Side-chain changes in a nanobody designed against a heme biosynthesis enzyme

The target is an enzyme of heme biosynthesis from Bacteroidota, and the sequence used may be a single domain of it.

Target sequence: MSFSEARLKQLLDLELQSPNDPFLKFALAQEYAAMPDRIAAEMYYEILLEKFPDYLPTYYQYAKLQEEKNETATAKDWYEQGIALAKKQADSKTLSELEAALFLLD

The site is mostly helical. It includes a nonpolar patch around I39, A40, M43 and Y44, a polar stretch containing E42, E46, Y62 and K69, and E5 and L12 near the N-terminus. The binder is a nanobody (VHH) of 119 residues, numbered sequentially rather than by an antibody scheme.

Starting binder sequence: QVQLQESGGGLVQAGGSLRLSCAASGIIDSSYVPAWYRQTPGKQRERIAIIRLNGSISYVDSVKGRFTISRDDAKNTMYLQMNSLIPEDTAVYYCNLKALIRGRLVEFWGRGTQVTVSS

In silico complex, binder last:
């Protein structure tokens, strides 16, 4: 079993035990994002945005995926929503990262 | 256990239209990503249309503007409207559903329906 397959199996087992933990769903999305078919990663980020809208790390990653697909208007919208959430949570580091990404989007 | 069945294939003259349907049964969960694929003999199966969970739709360039994917969640049915058909569209067409089951990507496939476009 490869290291990446072993890590995926470990994350799946943990997520089965704690299905309402957004950190585990985010970690699964990141593992799938490293794979050639990124559909599973997109599905996990979309679940996170719907069911865990206050989980701030999702916004940067999902917006970045949209930017990579040249969905610029969609990417901008999600960066802006992430900025609003980072302000609400007083997370200045994440706010700076989102603002930098939005600025470079042009 | 999800099962898919395509219908609506057949023989059509170039310039004509067909509407393919894919009925899904055994759905346990509503979070599915529908897609259509096609395959000509001797070639690999090609994804030609997909609806993502966020509702965004993508097509391959060869069908863009001519084909439209849609779904009716009340009927658990997805569709492919195929307009302005050309002989190069001749293929077996497969419907596909992608889902996360126990955290893993699982794909479900129909048996396929033949579409033949004559000159």
């Amino acid at each position: 079993m490869s290291f990446s397959e072993a890590r995926l199996k470990q994350l799946l087992d943990l997520e089965l035990q704690s299905p309402n933990d957004p950190f585990l769903k985010f970690a699964l999305a990141q593992e799938y994002a490293a794979m050639p078919d990124r559909i599973a990663a997109e599905m996990y980020y979309e679940i996170l945005l719907e069911k865990f809208p206050d989980y701030l790390p999702t916004y940067y990653q999902y917006a970045k995926l949209q930017e990579e697909k040249n969905e610029t208007a969609t990417a901008k919208d999600w960066y802006e929503q992430g900025i609003a959430l980072a302000k609400k949570q007083a997370d200045s580091k994440t706010l700076s990262e989102l603002e930098a990404a939005l600025f470079l989007l042009d | 256990q999800v099962q898919l069945q395509e219908s609506g294939g057949g023989l059509v003259q170039a310039g004509g239209s067909l509407r393919l349907s894919c009925a899904a049964s055994g759905i346990i969960d509503s979070s599915y990503v529908p897609a259509w694929y096609r395959q000509t003999p001797g070639k690999q199966r090609e994804r030609i249309a997909i609806i993502r969970l966020n509702g965004s739709i993508s097509y391959v360039d060869s069908v863009k503007g001519r084909f439209t994917i849609s779904r009716d969640d009340a009927k658990n049915t997805m569709y492919l409207q195929m307009n302005s058909l050309i002989p190069e569209d001749t293929a077996v067409y497969y419907c596909n559903l992608k889902a996360l089951i126990r955290g893993r990507l699982v794909e479900f496939w129909g048996r396929g329906t033949q579409v033949t476009v004559s000159s």

All structures and binding outcomes described here come from computational prediction, not from measurement. At the start, binder V33, L53 and L100 cover target M43, the binder's CDR2 loop faces the polar stretch, and its CDR3 loop reaches toward the target's N-terminus. Each round makes one or more changes to the binder and is compared with the incumbent, the best design so far.

Round 1. L100T is predicted to destabilize the complex severely. In the incumbent, this CDR3 leucine lies against target M43 and Y44, while the variant has no reliable binding pose. Threonine is shorter and carries a hydroxyl, so it probably covers this nonpolar surface poorly.

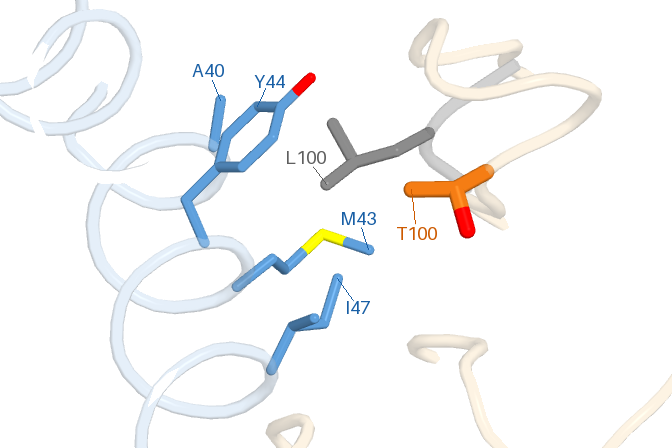
L100T overlaid on the incumbent's pose near target A40, M43, Y44 and I47, with the old side chain gray, the new one orange and target residues blue. Throughout, dashed lines are the polar contacts of just the one model drawn; a bond that most other predictions lack is treated as absent in the text.

Round 2. With R102T+G103N, computed binding drops sharply. Both positions are in CDR3, where R102 only grazes target L12 but the G103 backbone hydrogen bonds to target Y32 and Y44. The variant cannot be placed with confidence. The glycine's closer involvement makes it the likelier cause, although the changes are not separated.

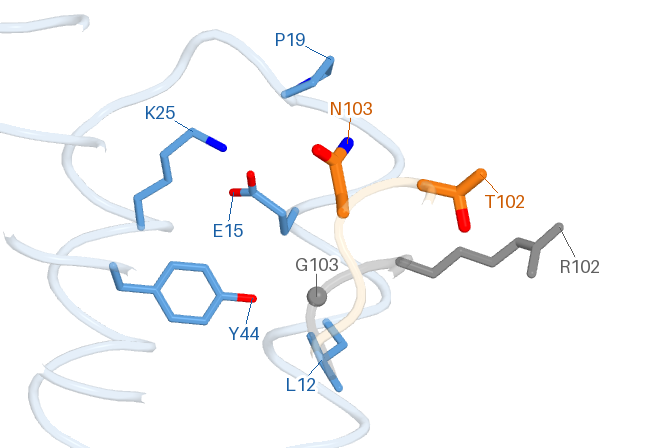
R102T+G103N with target L12, E15, P19, K25 and Y44.

Round 3. L53F+G103E makes the modelled interaction much weaker. Binder L53, in CDR2, rests on target M43 and hydrogen bonds through its backbone to target E46. No dependable pose remains once a bulky ring replaces it and a charged side chain replaces the glycine. Either change could crowd the interface.

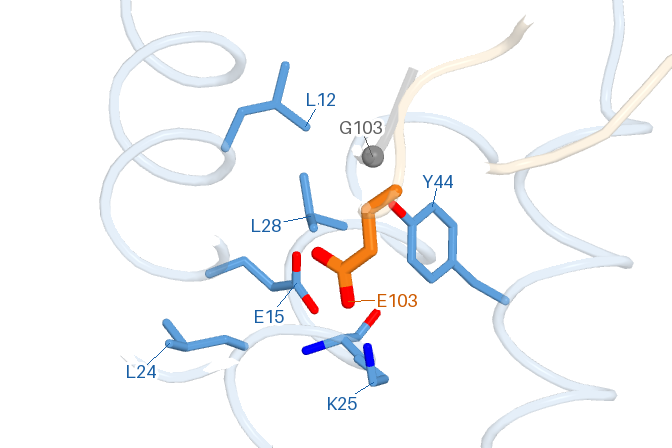
G103E overlaid on the incumbent's pose, with target L12, E15, K25 and Y44.

Round 4. R104K lowers computed binding steeply. The CDR3 arginine forms a salt bridge with target E5 and lies along target L12, whereas the lysine variant has no well-defined pose. Positive charge alone is evidently insufficient in the model. Arginine's longer reach and flat guanidinium group may be needed to engage both partners.

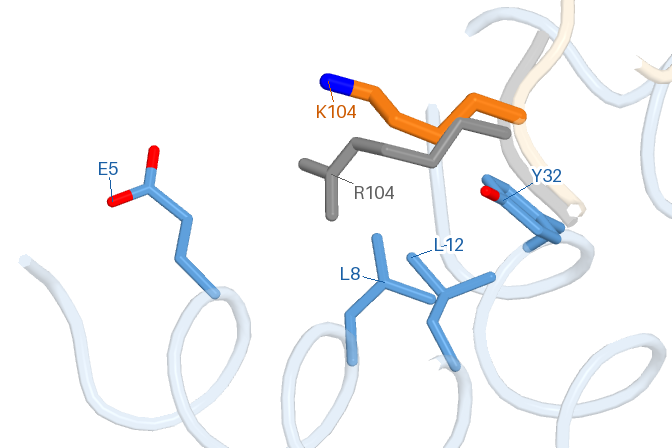
R104K with target E5, L8, L12 and Y32.

Round 5. G103Y is predicted to be strongly destabilizing. The glycine's backbone bonds to target Y32 and Y44 give way to an uncertain placement of the whole binder. Glycine needs little room and can adopt backbone angles that strain other residues, and either property could explain its value here.

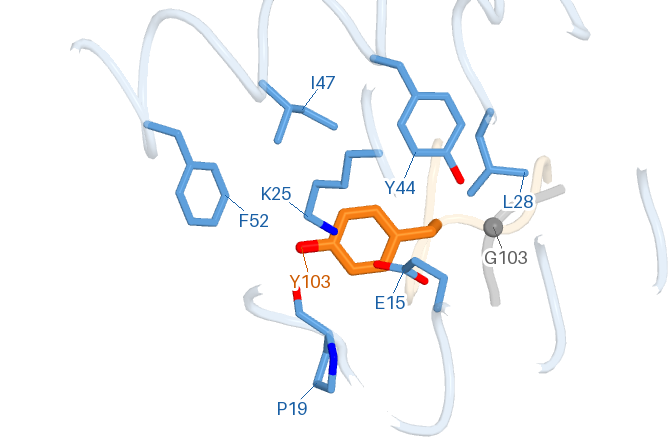
G103Y overlaid on the incumbent's pose, with target E15, K25, L28 and Y44.

Round 6. For I50L+R104K, the modelled interaction is far weaker. Binder I50, in CDR2, makes only marginal contact with target I39, and the variant yields no trustworthy pose. R104K alone causes a large predicted loss, so little can be learned about the leucine.

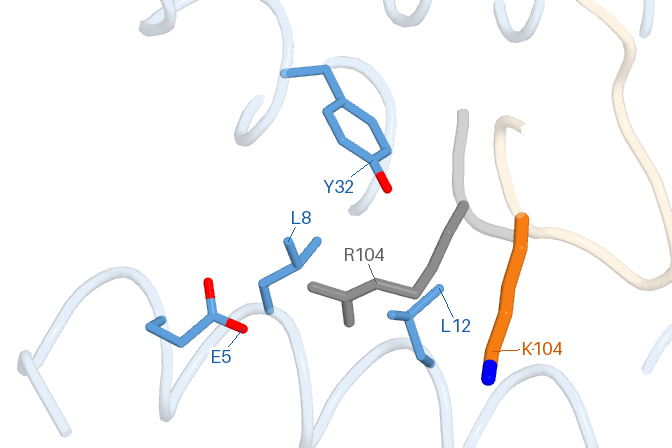
R104K overlaid on the incumbent's pose, with target E5, L8, L12 and Y32.

Round 7. Computed binding falls a long way with R102Y+G103P, and no convincing pose is found. Proline restricts the backbone and lacks an amide hydrogen, which plausibly conflicts with the glycine's bonding to the target tyrosines. The effect of tyrosine at binder position 102, beside target L12, is unresolved.

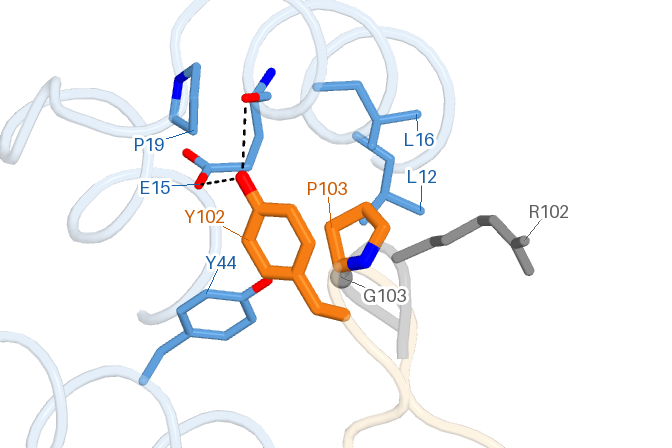
R102Y+G103P with target L12, E15, L16, P19 and Y44.

Round 8. G103D+R104N is predicted to destabilize the complex greatly. The variant, whose position is uncertain, replaces the hydrogen-bonding glycine and the arginine that pairs with target E5. Asparagine is short and neutral and cannot form that salt bridge, though either change may account for the loss.

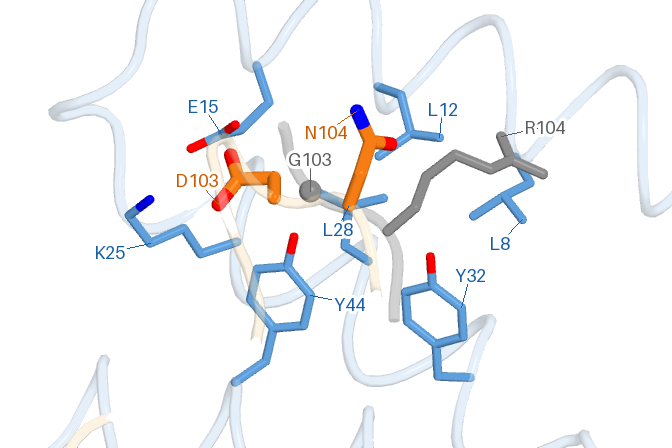
G103D+R104N overlaid on the incumbent's pose, with target L8, L12, Y32 and Y44.

Round 9. V33P+N54D weakens the modelled interaction markedly. Binder V33, in CDR1, touches target M43, while N54, in CDR2, sits against target E46 and hydrogen bonds to target Y62. The variant has no credible pose. Aspartate could be repelled by E46 and proline could distort CDR1, but neither is tested alone.

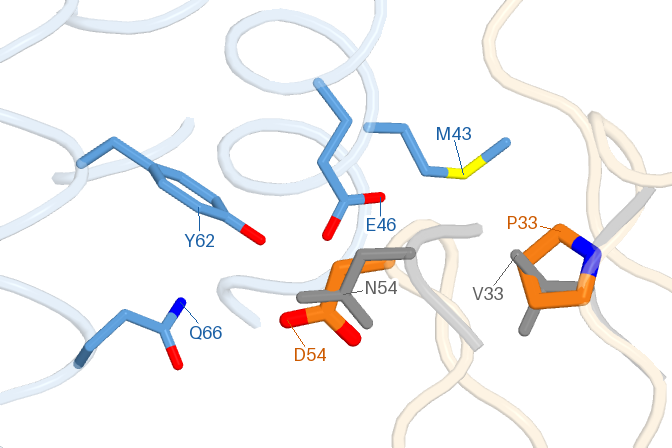
V33P+N54D overlaid on the incumbent's pose, with target M43, E46, Y62 and Q66.

Round 10. Under G103I+R104N, computed binding goes down heavily. As in round 8, the residues that engage target Y32, Y44 and E5 are replaced, and no reliable pose emerges. A nonpolar side chain at binder position 103 does not rescue the pairing with asparagine.

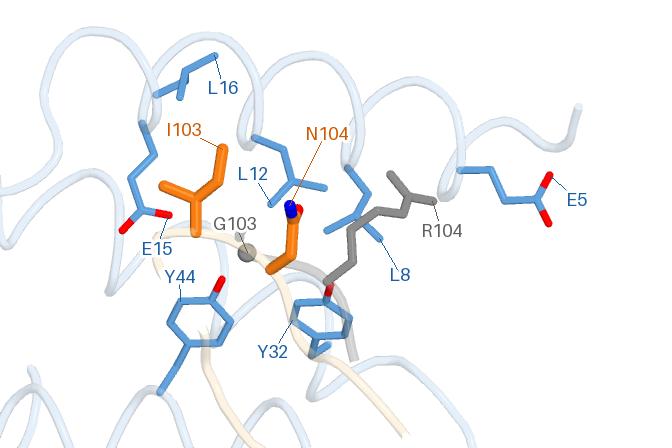
G103I+R104N with target E5, L12, Y32 and Y44.

Round 11. N54T+L100I gives a weaker modelled interaction, though the loss is smaller than in earlier rounds. The pose is again uncertain. Threonine may not reach target Y62 as asparagine does, and isoleucine presents a different shape to target M43 and Y44. Their contributions cannot be distinguished here.

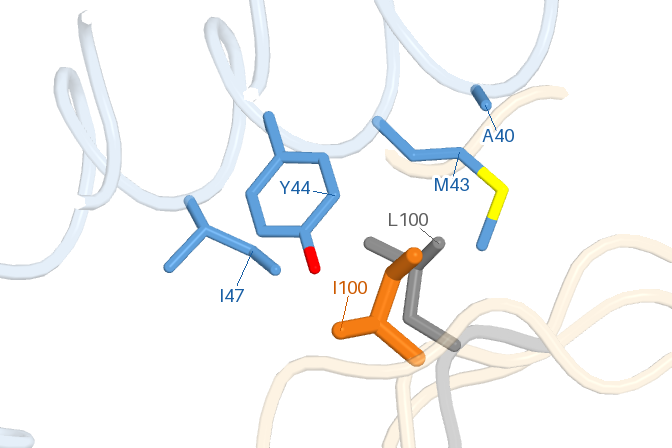
L100I with target A40, M43, Y44 and I47.

Round 12. L100G+G103V is predicted to leave the complex far less stable, with no settled pose. One change removes the side chain covering target M43 and Y44, and the other adds a branched group where the backbone approaches the target tyrosines. Both are plausible causes, since each position is sensitive when changed alone.

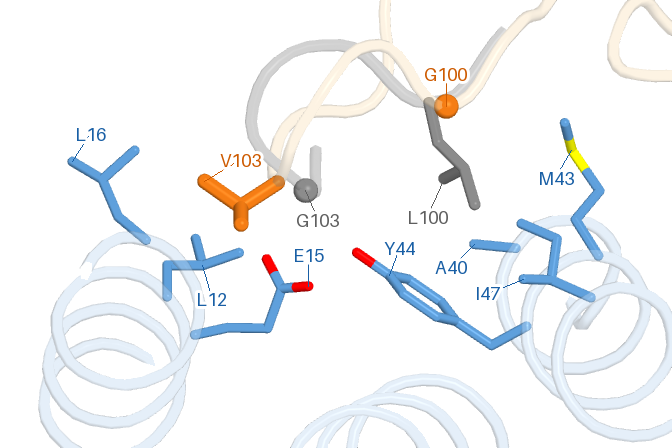
L100G+G103V overlaid on the incumbent's pose, with target L12, A40, M43 and Y44.

Round 13. I50Y+S58E is predicted to stabilize the complex greatly, and the variant becomes the incumbent. Where I50 only brushed target I39, Y50 packs against it and hydrogen bonds to target E42 and K69. Tyrosine suits this boundary, offering a ring to the nonpolar side and a hydroxyl to the charged side. Also in CDR2, S58 had no lasting contact, but E58 forms a salt bridge with target K69, despite the nearby negative charges of target E42 and E71. Binder R47, R52 and L105 gain packing against target I39, E42 and A40, respectively. The credit belongs to the pair, since neither change is tested alone.

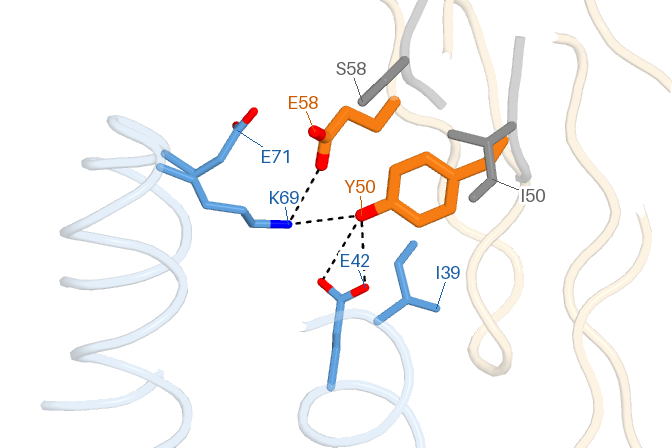
I50Y+S58E with target I39, E42, K69 and E71.

Round 14. S30R leaves computed binding essentially unchanged. Neither serine nor arginine makes a persistent target contact from this CDR1 position, so the added charge apparently finds no partner. The change is not carried forward.

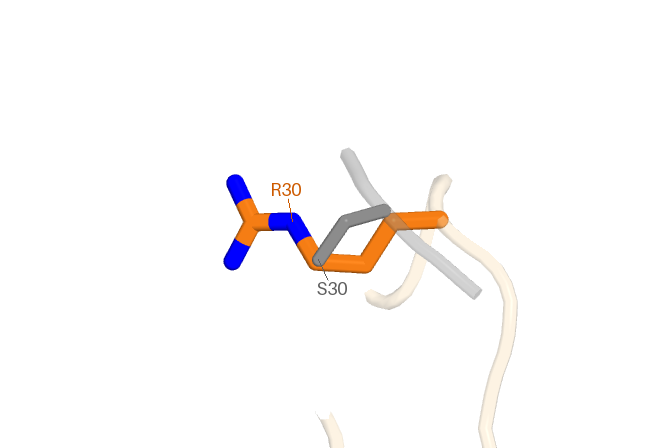
S30R, with no target residue close enough to be drawn.

Round 15. With R52K, the modelled interaction gets stronger, and the change joins I50Y+S58E in the incumbent. Like the arginine, this CDR2 lysine lies against target E42 and E46, forms a salt bridge with E42 and sits near the like charge of target K69. It adds a hydrogen bond to target Q66, perhaps because its compact amine fits this crowded polar area better. In CDR3, L105 gains packing against target Y32, while G103 loses its backbone bond to that tyrosine.

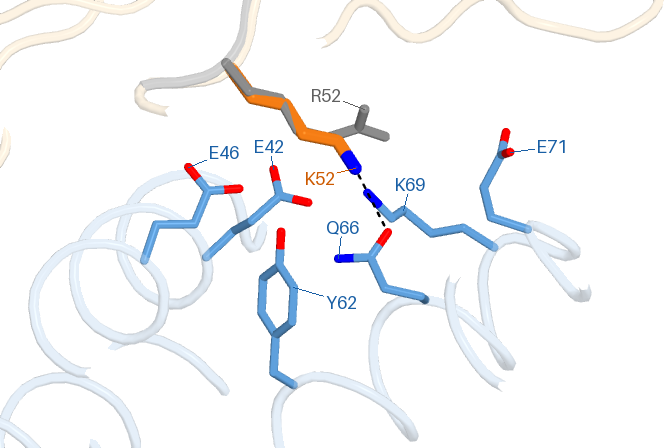
R52K with target E42, E46, Q66 and K69.

Round 16. L105R sends computed binding sharply down. The incumbent's CDR3 leucine nestles against target Y32 and A40 and hydrogen bonds to Y32 through its backbone. The arginine variant has no dependable pose, which suggests that a long, charged side chain fits this largely nonpolar spot poorly.

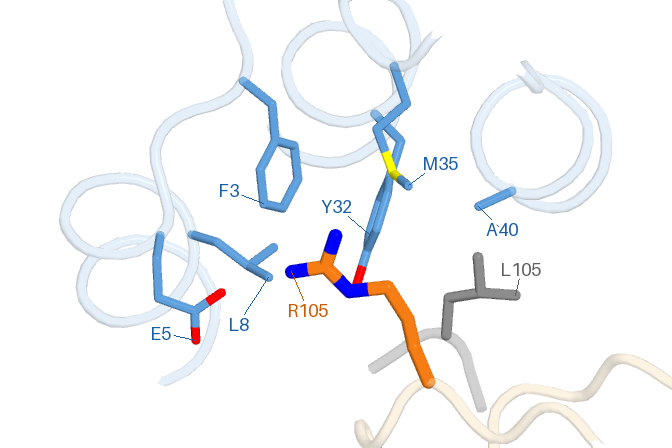
L105R overlaid on the incumbent's pose, with target L8, Y32, M35 and A40.

Round 17. L100F is predicted to destabilize the complex. Phenylalanine keeps contact with target M43 and Y44 and extends to target I47. Binder L53 gains packing against target E46, and binder K98 and L105 against target M43. However, binder G103 loses its backbone bond to target Y44, and binder R104 loses both target E5 and L12. The larger ring appears to shift CDR3, at a cost that the extra packing does not repay.

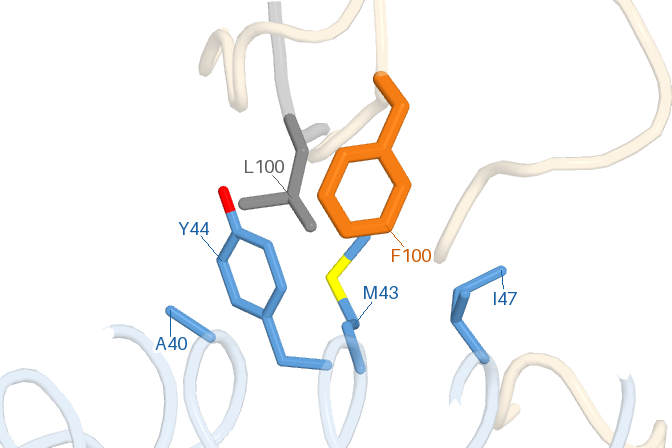
L100F with target A40, M43, Y44 and I47.

Round 18. Computed binding goes down with L100I, now tested alone. Isoleucine also touches target M43, Y44 and I47, and binder L53 and K98 gain the same contacts as in round 17. The salt bridge from binder R104 to target E5 disappears, as does the backbone bond from binder L105 to target Y32. Isoleucine matches leucine in size, so its shape, branched next to the backbone, is the likely difficulty.

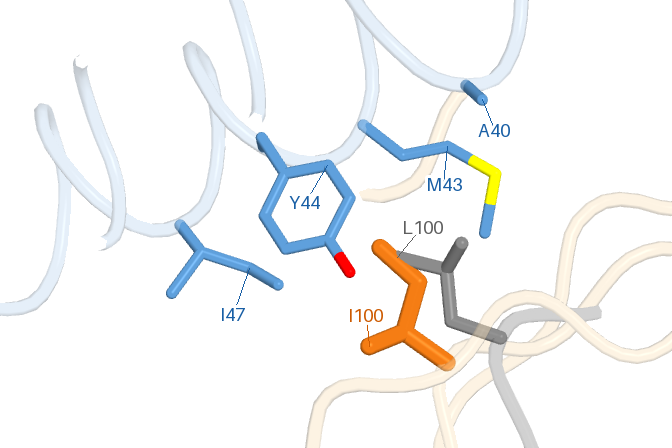
L100I with target A40, M43, Y44 and I47.

The best design overall is that of round 15, carrying I50Y+R52K+S58E. Its predicted binding is far stronger than that of the starting design, and its interface is modelled with confidence.

Final binder sequence: QVQLQESGGGLVQAGGSLRLSCAASGIIDSSYVPAWYRQTPGKQRERIAYIKLNGSIEYVDSVKGRFTISRDDAKNTMYLQMNSLIPEDTAVYYCNLKALIRGRLVEFWGRGTQVTVSS

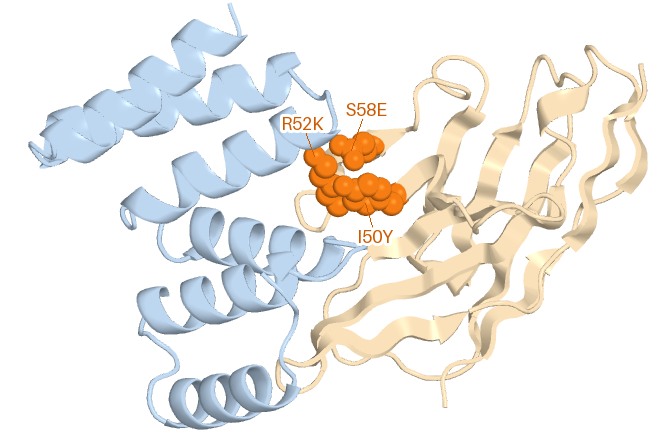
The final complex, with the target pale blue, the binder pale orange and side chains that differ from the start shown as orange spheres.

The predictions favor a binder that covers the target's nonpolar patch and pairs with the polar groups around it. Binder V33, L53 and L100 cover target M43, and binder L105 lies against target Y32 and A40. Leucine is preferred at both 100 and 105. Glycine is favored at 103, where its backbone bonds to target Y44, and arginine at 104, where it spans target E5 and L12.

On the polar side, the predictions favor tyrosine at binder position 50 together with glutamate at 58, both engaging target K69, and lysine at 52 for target E42 and Q66. Target D37 also forms salt bridges with binder R47 and K98 and a hydrogen bond with binder Y37, although these positions are not varied.

The changes to avoid, by these predictions, are a side chain at binder position 103, lysine at 104, arginine at 105, and a polar, beta-branched or aromatic residue at 100. An arginine-to-lysine change raises computed binding at 52 and lowers it at 104, so geometry appears to matter as well as charge. Extra nonpolar contact is not favored when it costs CDR3 its hydrogen bonds and its salt bridge to target E5.